Swapping side chains on a nanobody against an insect peptidylprolyl isomerase

The starting design was a nanobody that sat with its CDR3 loop in a hydrophobic pocket of the target, a peptidylprolyl isomerase from winged insects (Pterygota), while CDR1 and CDR2 lay alongside. All structures and outcomes here were computed, and nothing was measured.

Target sequence: MVKKTLQGGVAIEDLKIGNGPVAKPGRMVSVYYIGRLKQNNKSFDSTQQGPGFKFRLGSNEVIKGWDLGVAGMKVGGKRKIVCPPHMAYGSKGSPPVIPPNSTLVFEVELKGVN

Starting nanobody: QVQLQESGGGLVQAGGSLRLSCAASGRTFSLSLMGWFRQAPGKEREFVAAVLRVDGTTYYADSVKGRFTISRDNAKNTVFLQMNSLKPEDTAVYYCAGEHLLAVDTKGTPRSYWGKGTQVTVSS

Structure prediction before any mutation:
């Protein structure tokens, strides 16, 4: 599996390459995911059932690391995305769940593109 | 759109108990964190308790530990706050709040949702 480092230090690794439509900026995407704090591997959020979590890619509706890291996935694909703090919640974090300066690790499965 | 509706507030004597409920509705409702804040007259809104959807982890302000218990029914998208051993200092408007830890507002902070609040009054 090839690891890549994107702008801002966002790291991605495709765990599975999908066969469907490509997630491009401007498109509505639907995902399953698990998010964890890198420091202790504790999960803070997930959606793994139903229609998935939907957002418009590239539109600042999600943390910056996701707008960069989900782009280019194909439906059916699964990707590990590592977001350094400045591509997530930075020095403020989101207490009490996400401490200051947290690196967030995600496994994301692209379920749909519209 | 996510909407939060509180219930269960009221007047109670010191030492008594109340149970607050907050029902969440909306098509994309899968809030990562749900909880309660409170605001007494002339004071800033303060955190009370929260519970994480993914594994049920709870968080409490020191002022309520041992007296309040937060719980969550994910199937009904409802969070509860059991308030025991109430003191006059607990008198406040209690607000249900929820947060999606990936969706952000225009400032890049987690998108949050707030109820209208329910009054809890604890008499001596």
């Amino acid at each position: 599996m090839v690891k890549k480092t994107l702008q801002g230090g966002v790291a991605i690794e495709d765990l599975k390459i999908g066969n469907g439509p490509v997630a491009k900026p401007g498109r509505m995407v639907s995902v399953y995911y698990i998010g964890r704090l890198k420091q202790n591997n504790k999960s803070f959020d997930s959606t793994q059932q139903g229609p998935g979590f939907k957002f418009r890619l590239g539109s600042n509706e999600v943390i910056k690391g996701w707008d960069l890291g989900v782009a280019g996935m194909k439906v059916g694909g699964k990707r590990k995305i590592v977001c350094p703090p400045h591509m997530a919640y930075g020095s403020k974090g989101s207490p009490p769940v996400i401490p200051p300066n947290s690196t967030l690790v995600f496994e994301v499965e692209l379920k749909g593109v519209n | 759109q996510v909407q939060l509706q509180e219930s269960g507030g009221g007047l109670v004597q010191a030492g008594g108990s109340l149970r607050l409920s907050c029902a969440a509705s909306g098509r994309t409702f899968s809030l990562s964190l749900m909880g309660w804040f409170r605001q007494a007259p002339g004071k800033e809104r303060e955190f009370v308790a929260a519970v994480l959807r993914v594994d049920g982890t709870t968080y409490y302000a020191d002022s309520v530990k041992g007296r309040f218990t937060i719980s969550r029914d994910n199937a009904k998208n409802t969070v509860f706050l059991q308030m025991n051993s109430l003191k006059p200092e607990d008198t406040a408007v209690y607000y249900c709040a929820g947060e999606h830890l990936l969706a952000v507002d225009t400032k890049g902070t987690p998108r949050s949702y707030w109820g209208k609040g329910t009054q809890v009054t604890v008499s001596s």

Residues are numbered sequentially along each chain, without an antibody scheme. In CDR3, Leu102 reached the target's Tyr33, Ile63, Trp66 and Phe106, with Leu101 and Val104 making hydrophobic contacts on either side. The other two loops met the target's Lys42 to Ser46 stretch and its Pro96 and Val97. Each variant was built on the best design so far and compared with it.

The first variant, S32Y + R53N + D55Q, greatly underperformed in silico. In the nanobody, Ser32 had hydrogen-bonded to the target's Asp45, Arg53 to its Ser46 backbone, and Asp55 had formed a salt bridge with its Lys42. The new complex could not be modelled reliably. Disturbing three polar links together may have been too much, but no single swap could be blamed.

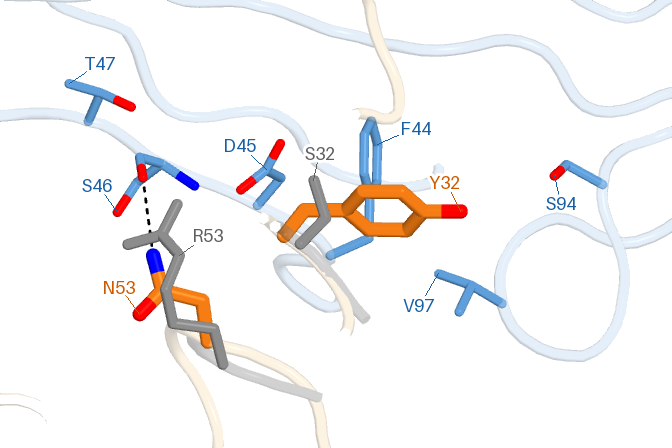
S32Y and R53N near the target's Phe44, Asp45 and Ser46, with old side chains gray, new ones orange and target residues blue. Each close-up shows one of several predicted models, with close polar atoms joined by dashes; a bond that most other predictions lack is treated as absent in the text.

D55E + L102F + D105L was predicted to be severely damaging. It lengthened the acid paired with the target's Lys42, put a ring at the pocket position, and removed a charge that had grazed the target's Asn60. Again no trustworthy placement emerged, leaving the cause open.

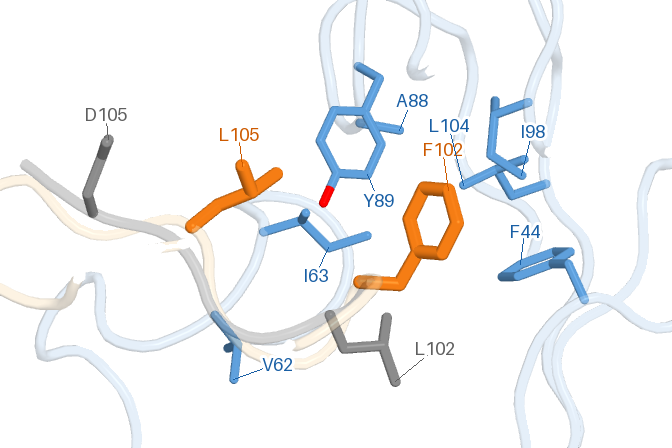
L102F and D105L with the target's Phe44, Val62, Ile63 and Tyr89.

L102E + V104I + G108A, all in CDR3, was predicted to bind far more weakly, and its position on the target was uncertain. Burying a charge among the aromatic rings that had surrounded Leu102 would be costly, so the glutamate was a plausible, though unproven, culprit.

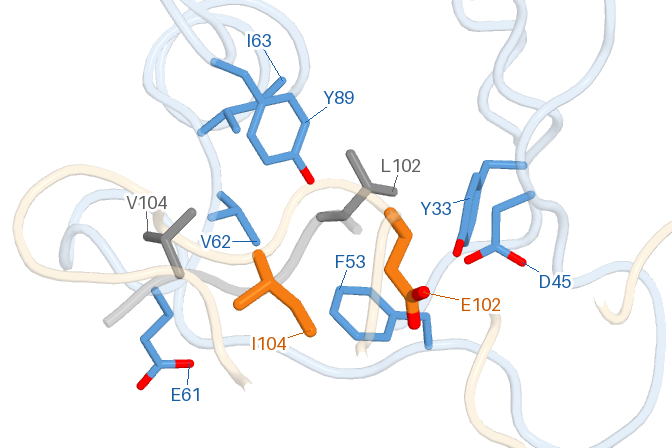
L102E and V104I with the target's Tyr33, Phe53, Val62, Ile63 and Tyr89.

L102V alone outperformed the starting design in silico. Valine kept the contacts with the target's Tyr33, Trp66 and Phe106 and the backbone hydrogen bond to Ile63, while its side chain touched Val62 instead of Ile63. A shorter hydrophobic group apparently sat more comfortably here. This became the best design so far.

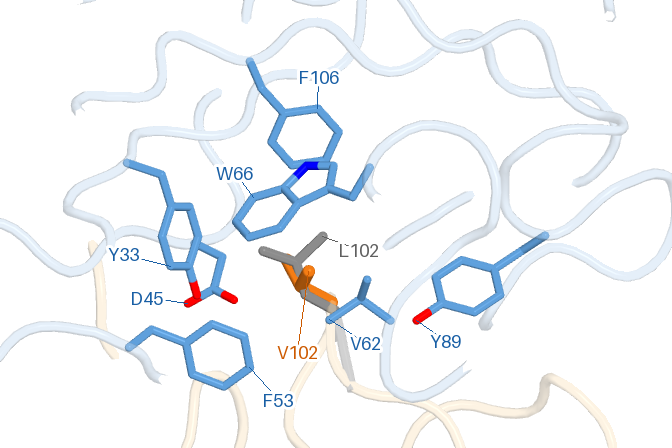
L102V among the target's Tyr33, Val62, Trp66 and Phe106.

The same swap one position earlier, L101V, was predicted to weaken binding. Leucine had spanned the target's Phe44, Val97 and Ile98. Valine kept the backbone hydrogen bond to the target's Tyr89 but fell short of Val97, suggesting that this patch needed the longer reach.

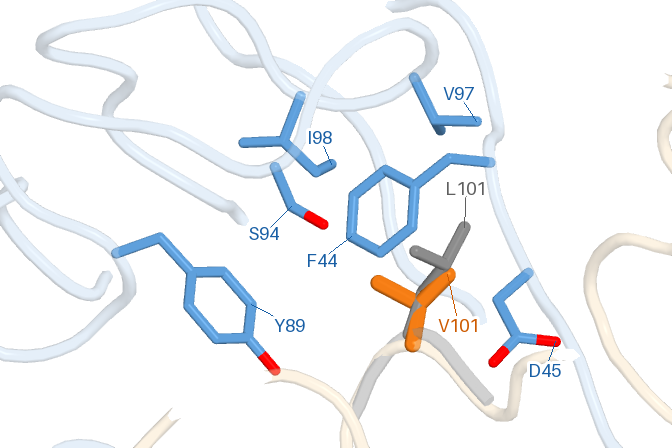
L101V beside the target's Phe44, Tyr89, Val97 and Ile98.

G108L underperformed by a wide margin in silico. Gly108 in CDR3 had only brushed the target's Tyr89, and leucine found no lasting partner. Some contacts appeared elsewhere, but the nanobody's Val104 lost the target's Ile63 and Tyr89. The loop may have depended on glycine's small size or backbone freedom.

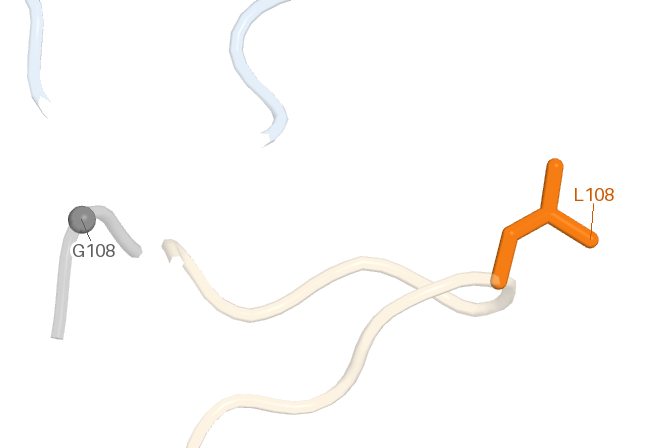
G108L, with the old nanobody laid onto the new pose and no target residue close enough to draw.

With V102W, predicted binding was much weaker. Tryptophan reached the target's Asp45 and Phe53 and added a backbone hydrogen bond to Tyr89, but gave up Val62 and Phe106. The nanobody's His100 also lost its contact with Phe53. The large ring probably could not settle where valine had, despite its new partners.

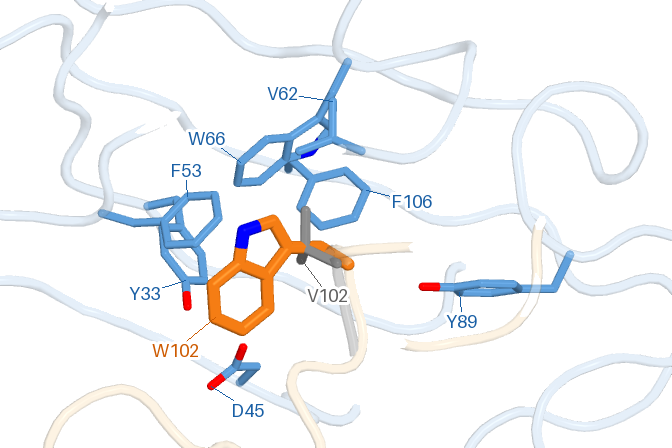
V102W among the target's Tyr33, Asp45, Phe53 and Trp66.

L33Y + L52T + G108M was predicted to be damaging. Tyrosine in CDR1 still touched the target's Val97, as leucine had. Threonine in CDR2 also kept Val97 but lost Phe44, and methionine made no persistent contact. Either the reduced hydrophobic cover or the loss of Gly108 could have contributed.

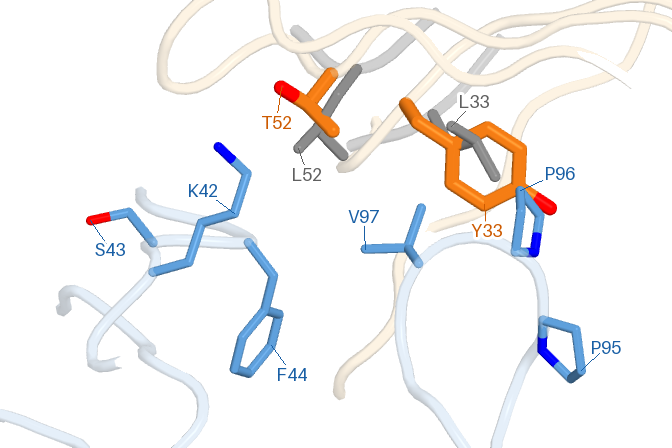
L52T and L33Y near the target's Phe44, Pro96 and Val97.

V104G underperformed in silico. Val104 had rested against the target's Glu61, Val62, Ile63 and Tyr89, with a backbone hydrogen bond to Glu61. Glycine merely skimmed these residues and lost the bond, which suggested that the side chain had helped hold the backbone in place.

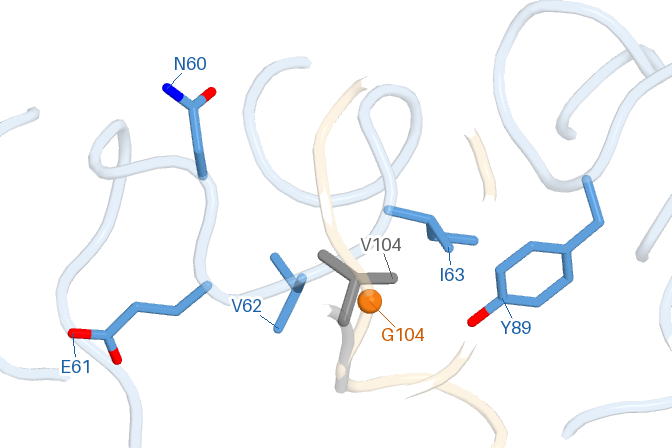
V104G beside the target's Glu61, Val62, Ile63 and Tyr89.

E99I + V102L + D105P was predicted to bind far more weakly. Isoleucine dropped Glu99's hydrogen bond to the target's Ser94, and proline, like aspartate, hardly met Asn60. Leucine returned to the pocket without the backbone bond to the target's Ile63, and the nanobody's Val104 lost its packing against Glu61. Proline may have distorted the loop, though its effect was not isolated.

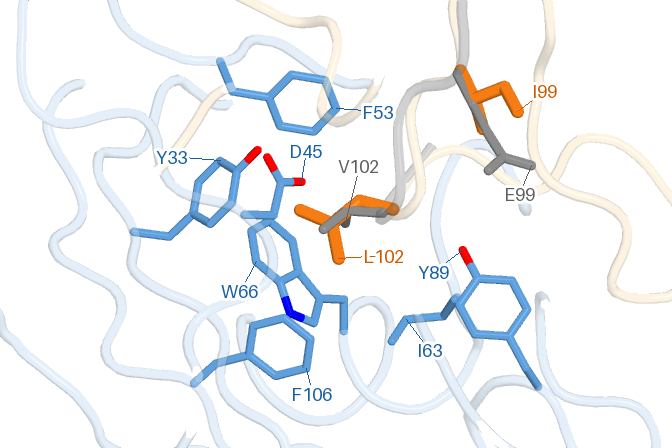
V102L and E99I with the target's Tyr33, Ile63, Trp66 and Phe106.

L101F underperformed the best design so far in silico. Phenylalanine kept all of leucine's partners and added the target's Asp45 and Ser94, but the nanobody's Val104 lost touch with the target's Tyr89. With valine also disfavored, position 101 seemed to suit leucine's intermediate size.

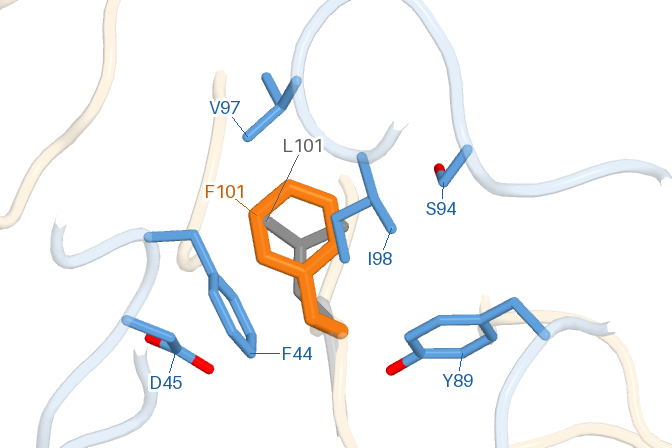
L101F beside the target's Phe44, Asp45, Ser94, Val97 and Ile98.

V104N was predicted to bind more weakly. Asparagine preserved the backbone bond to the target's Glu61 and added a hydrogen bond to the Val62 backbone, yet lost Ile63 and Tyr89. The polar link apparently did not repay the missing hydrophobic contact.

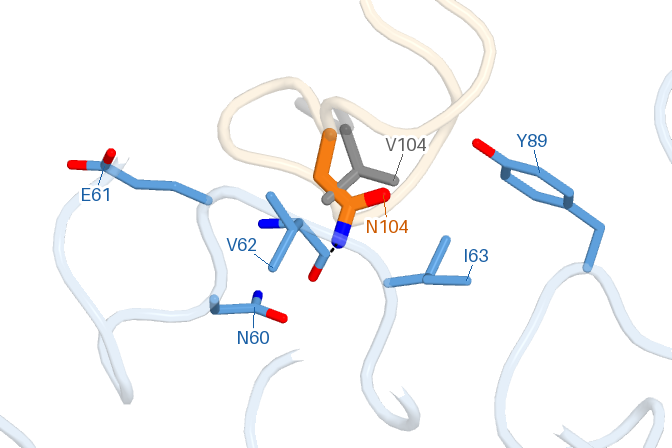
V104N beside the target's Glu61, Val62, Ile63 and Tyr89.

F29S + V104I + P110A was predicted to bind more tightly. Isoleucine retained valine's contacts and extended to the target's Asn60. Alanine in CDR3 lay against the target's Tyr89 as proline had, and position 29 in CDR1 had no regular partner before or after. Fuller packing at 104 was a reasonable explanation, but credit belonged to the trio, which was carried forward.

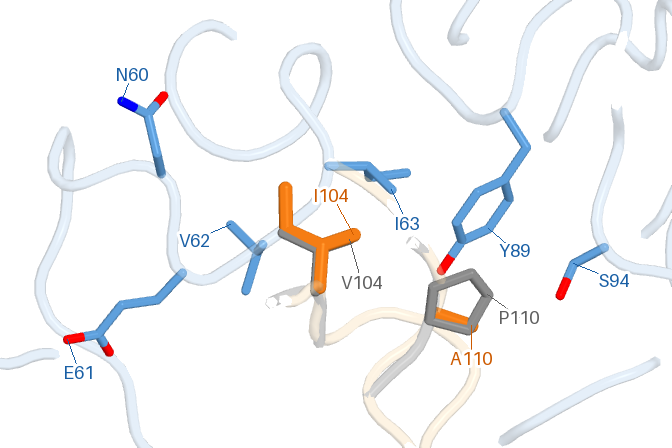
V104I and P110A with the target's Asn60, Glu61, Val62, Ile63 and Tyr89.

R53D was predicted to be tolerated, with essentially no change. Aspartate lost arginine's hydrogen bond to the target's Ser46 backbone and formed nothing durable instead, so that CDR2 bond seemed dispensable. The best design so far kept its arginine.

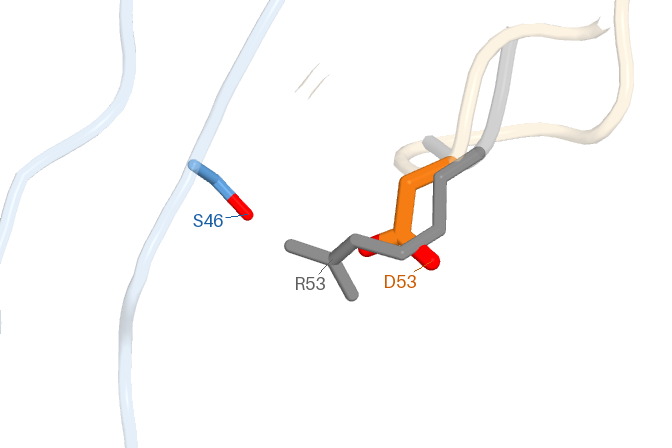
R53D near the target's Ser46.

E99I on its own was predicted to be advantageous and was kept. By now Glu99 only grazed the target's Ser94, and isoleucine had no consistent partner, so contacts did not explain the gain. The result suggested that this swap had not caused the earlier setback with V102L and D105P, although the background had since changed.

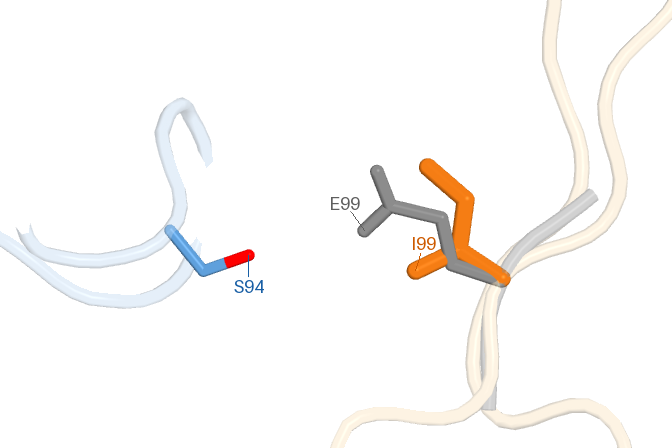
E99I near the target's Ser94.

T109N performed about the same in silico and was not adopted. Both side chains made only glancing contact with the target's Tyr89, consistent with a peripheral CDR3 position.

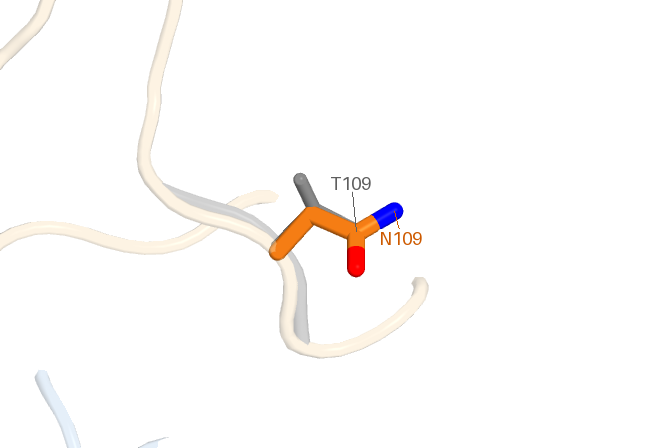
T109N, with no target residue close enough to draw.

S32N was predicted to weaken binding. Serine had hydrogen-bonded to the target's Asp45, whereas asparagine stayed against that residue but bonded to the Phe44 backbone. The nanobody's His100 and Leu101 gained hydrogen bonds, while its Arg53 lost a salt bridge it had by then formed with Asp45. The small hydroxyl probably fitted this polar cluster better.

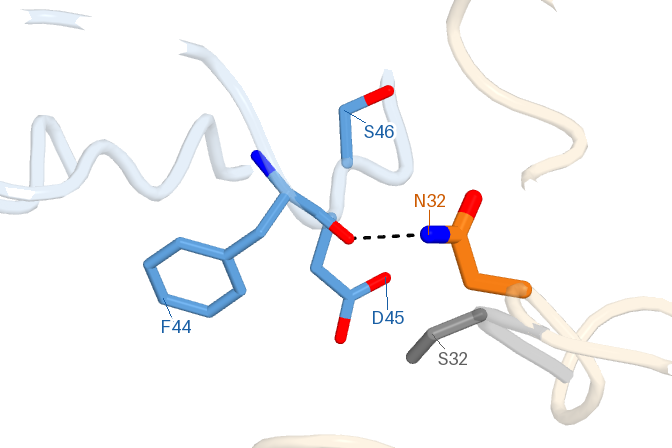
S32N beside the target's Phe44, Asp45 and Ser46.

The best design overall carried F29S + E99I + L102V + V104I + P110A. It far outperformed the start in silico, and its interface was modelled with confidence.

Final nanobody: QVQLQESGGGLVQAGGSLRLSCAASGRTSSLSLMGWFRQAPGKEREFVAAVLRVDGTTYYADSVKGRFTISRDNAKNTVFLQMNSLKPEDTAVYYCAGIHLVAIDTKGTARSYWGKGTQVTVSS

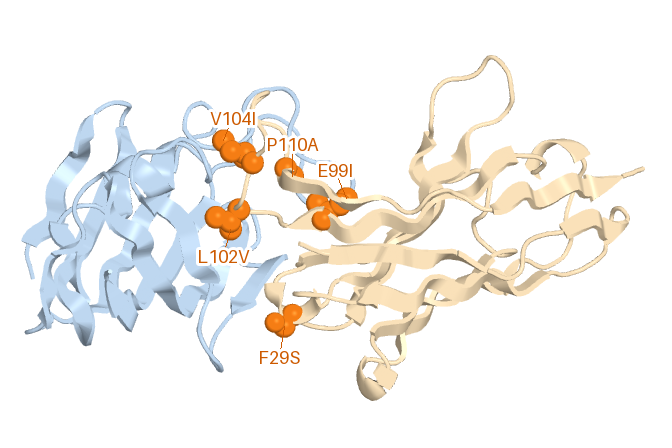
The whole final complex, with the target pale blue, the nanobody pale orange and side chains that differ from the start as orange spheres.

For this target, the predictions favored a closely fitted hydrophobic CDR3. That meant leucine at 101 against the target's Phe44, Val97 and Ile98, valine at 102 among its Tyr33, Trp66 and Phe106, and valine or isoleucine at 104 along its Glu61 to Ile63 loop and Tyr89. These three also made backbone hydrogen bonds, to the target's Tyr89, Ile63 and Glu61 respectively. Isoleucine was preferred to glutamate at 99. Outside CDR3, the best design retained Ser32 at the target's Asp45, Asp55 at its Lys42 and Leu52 at its Phe44, though only the serine was tested alone.

The predictions argued against bulky rings at 101 or 102, shortening 101, glycine or asparagine at 104, and a large side chain in place of Gly108. Extra contacts were not enough when they came at the expense of the existing fit in and around the pocket.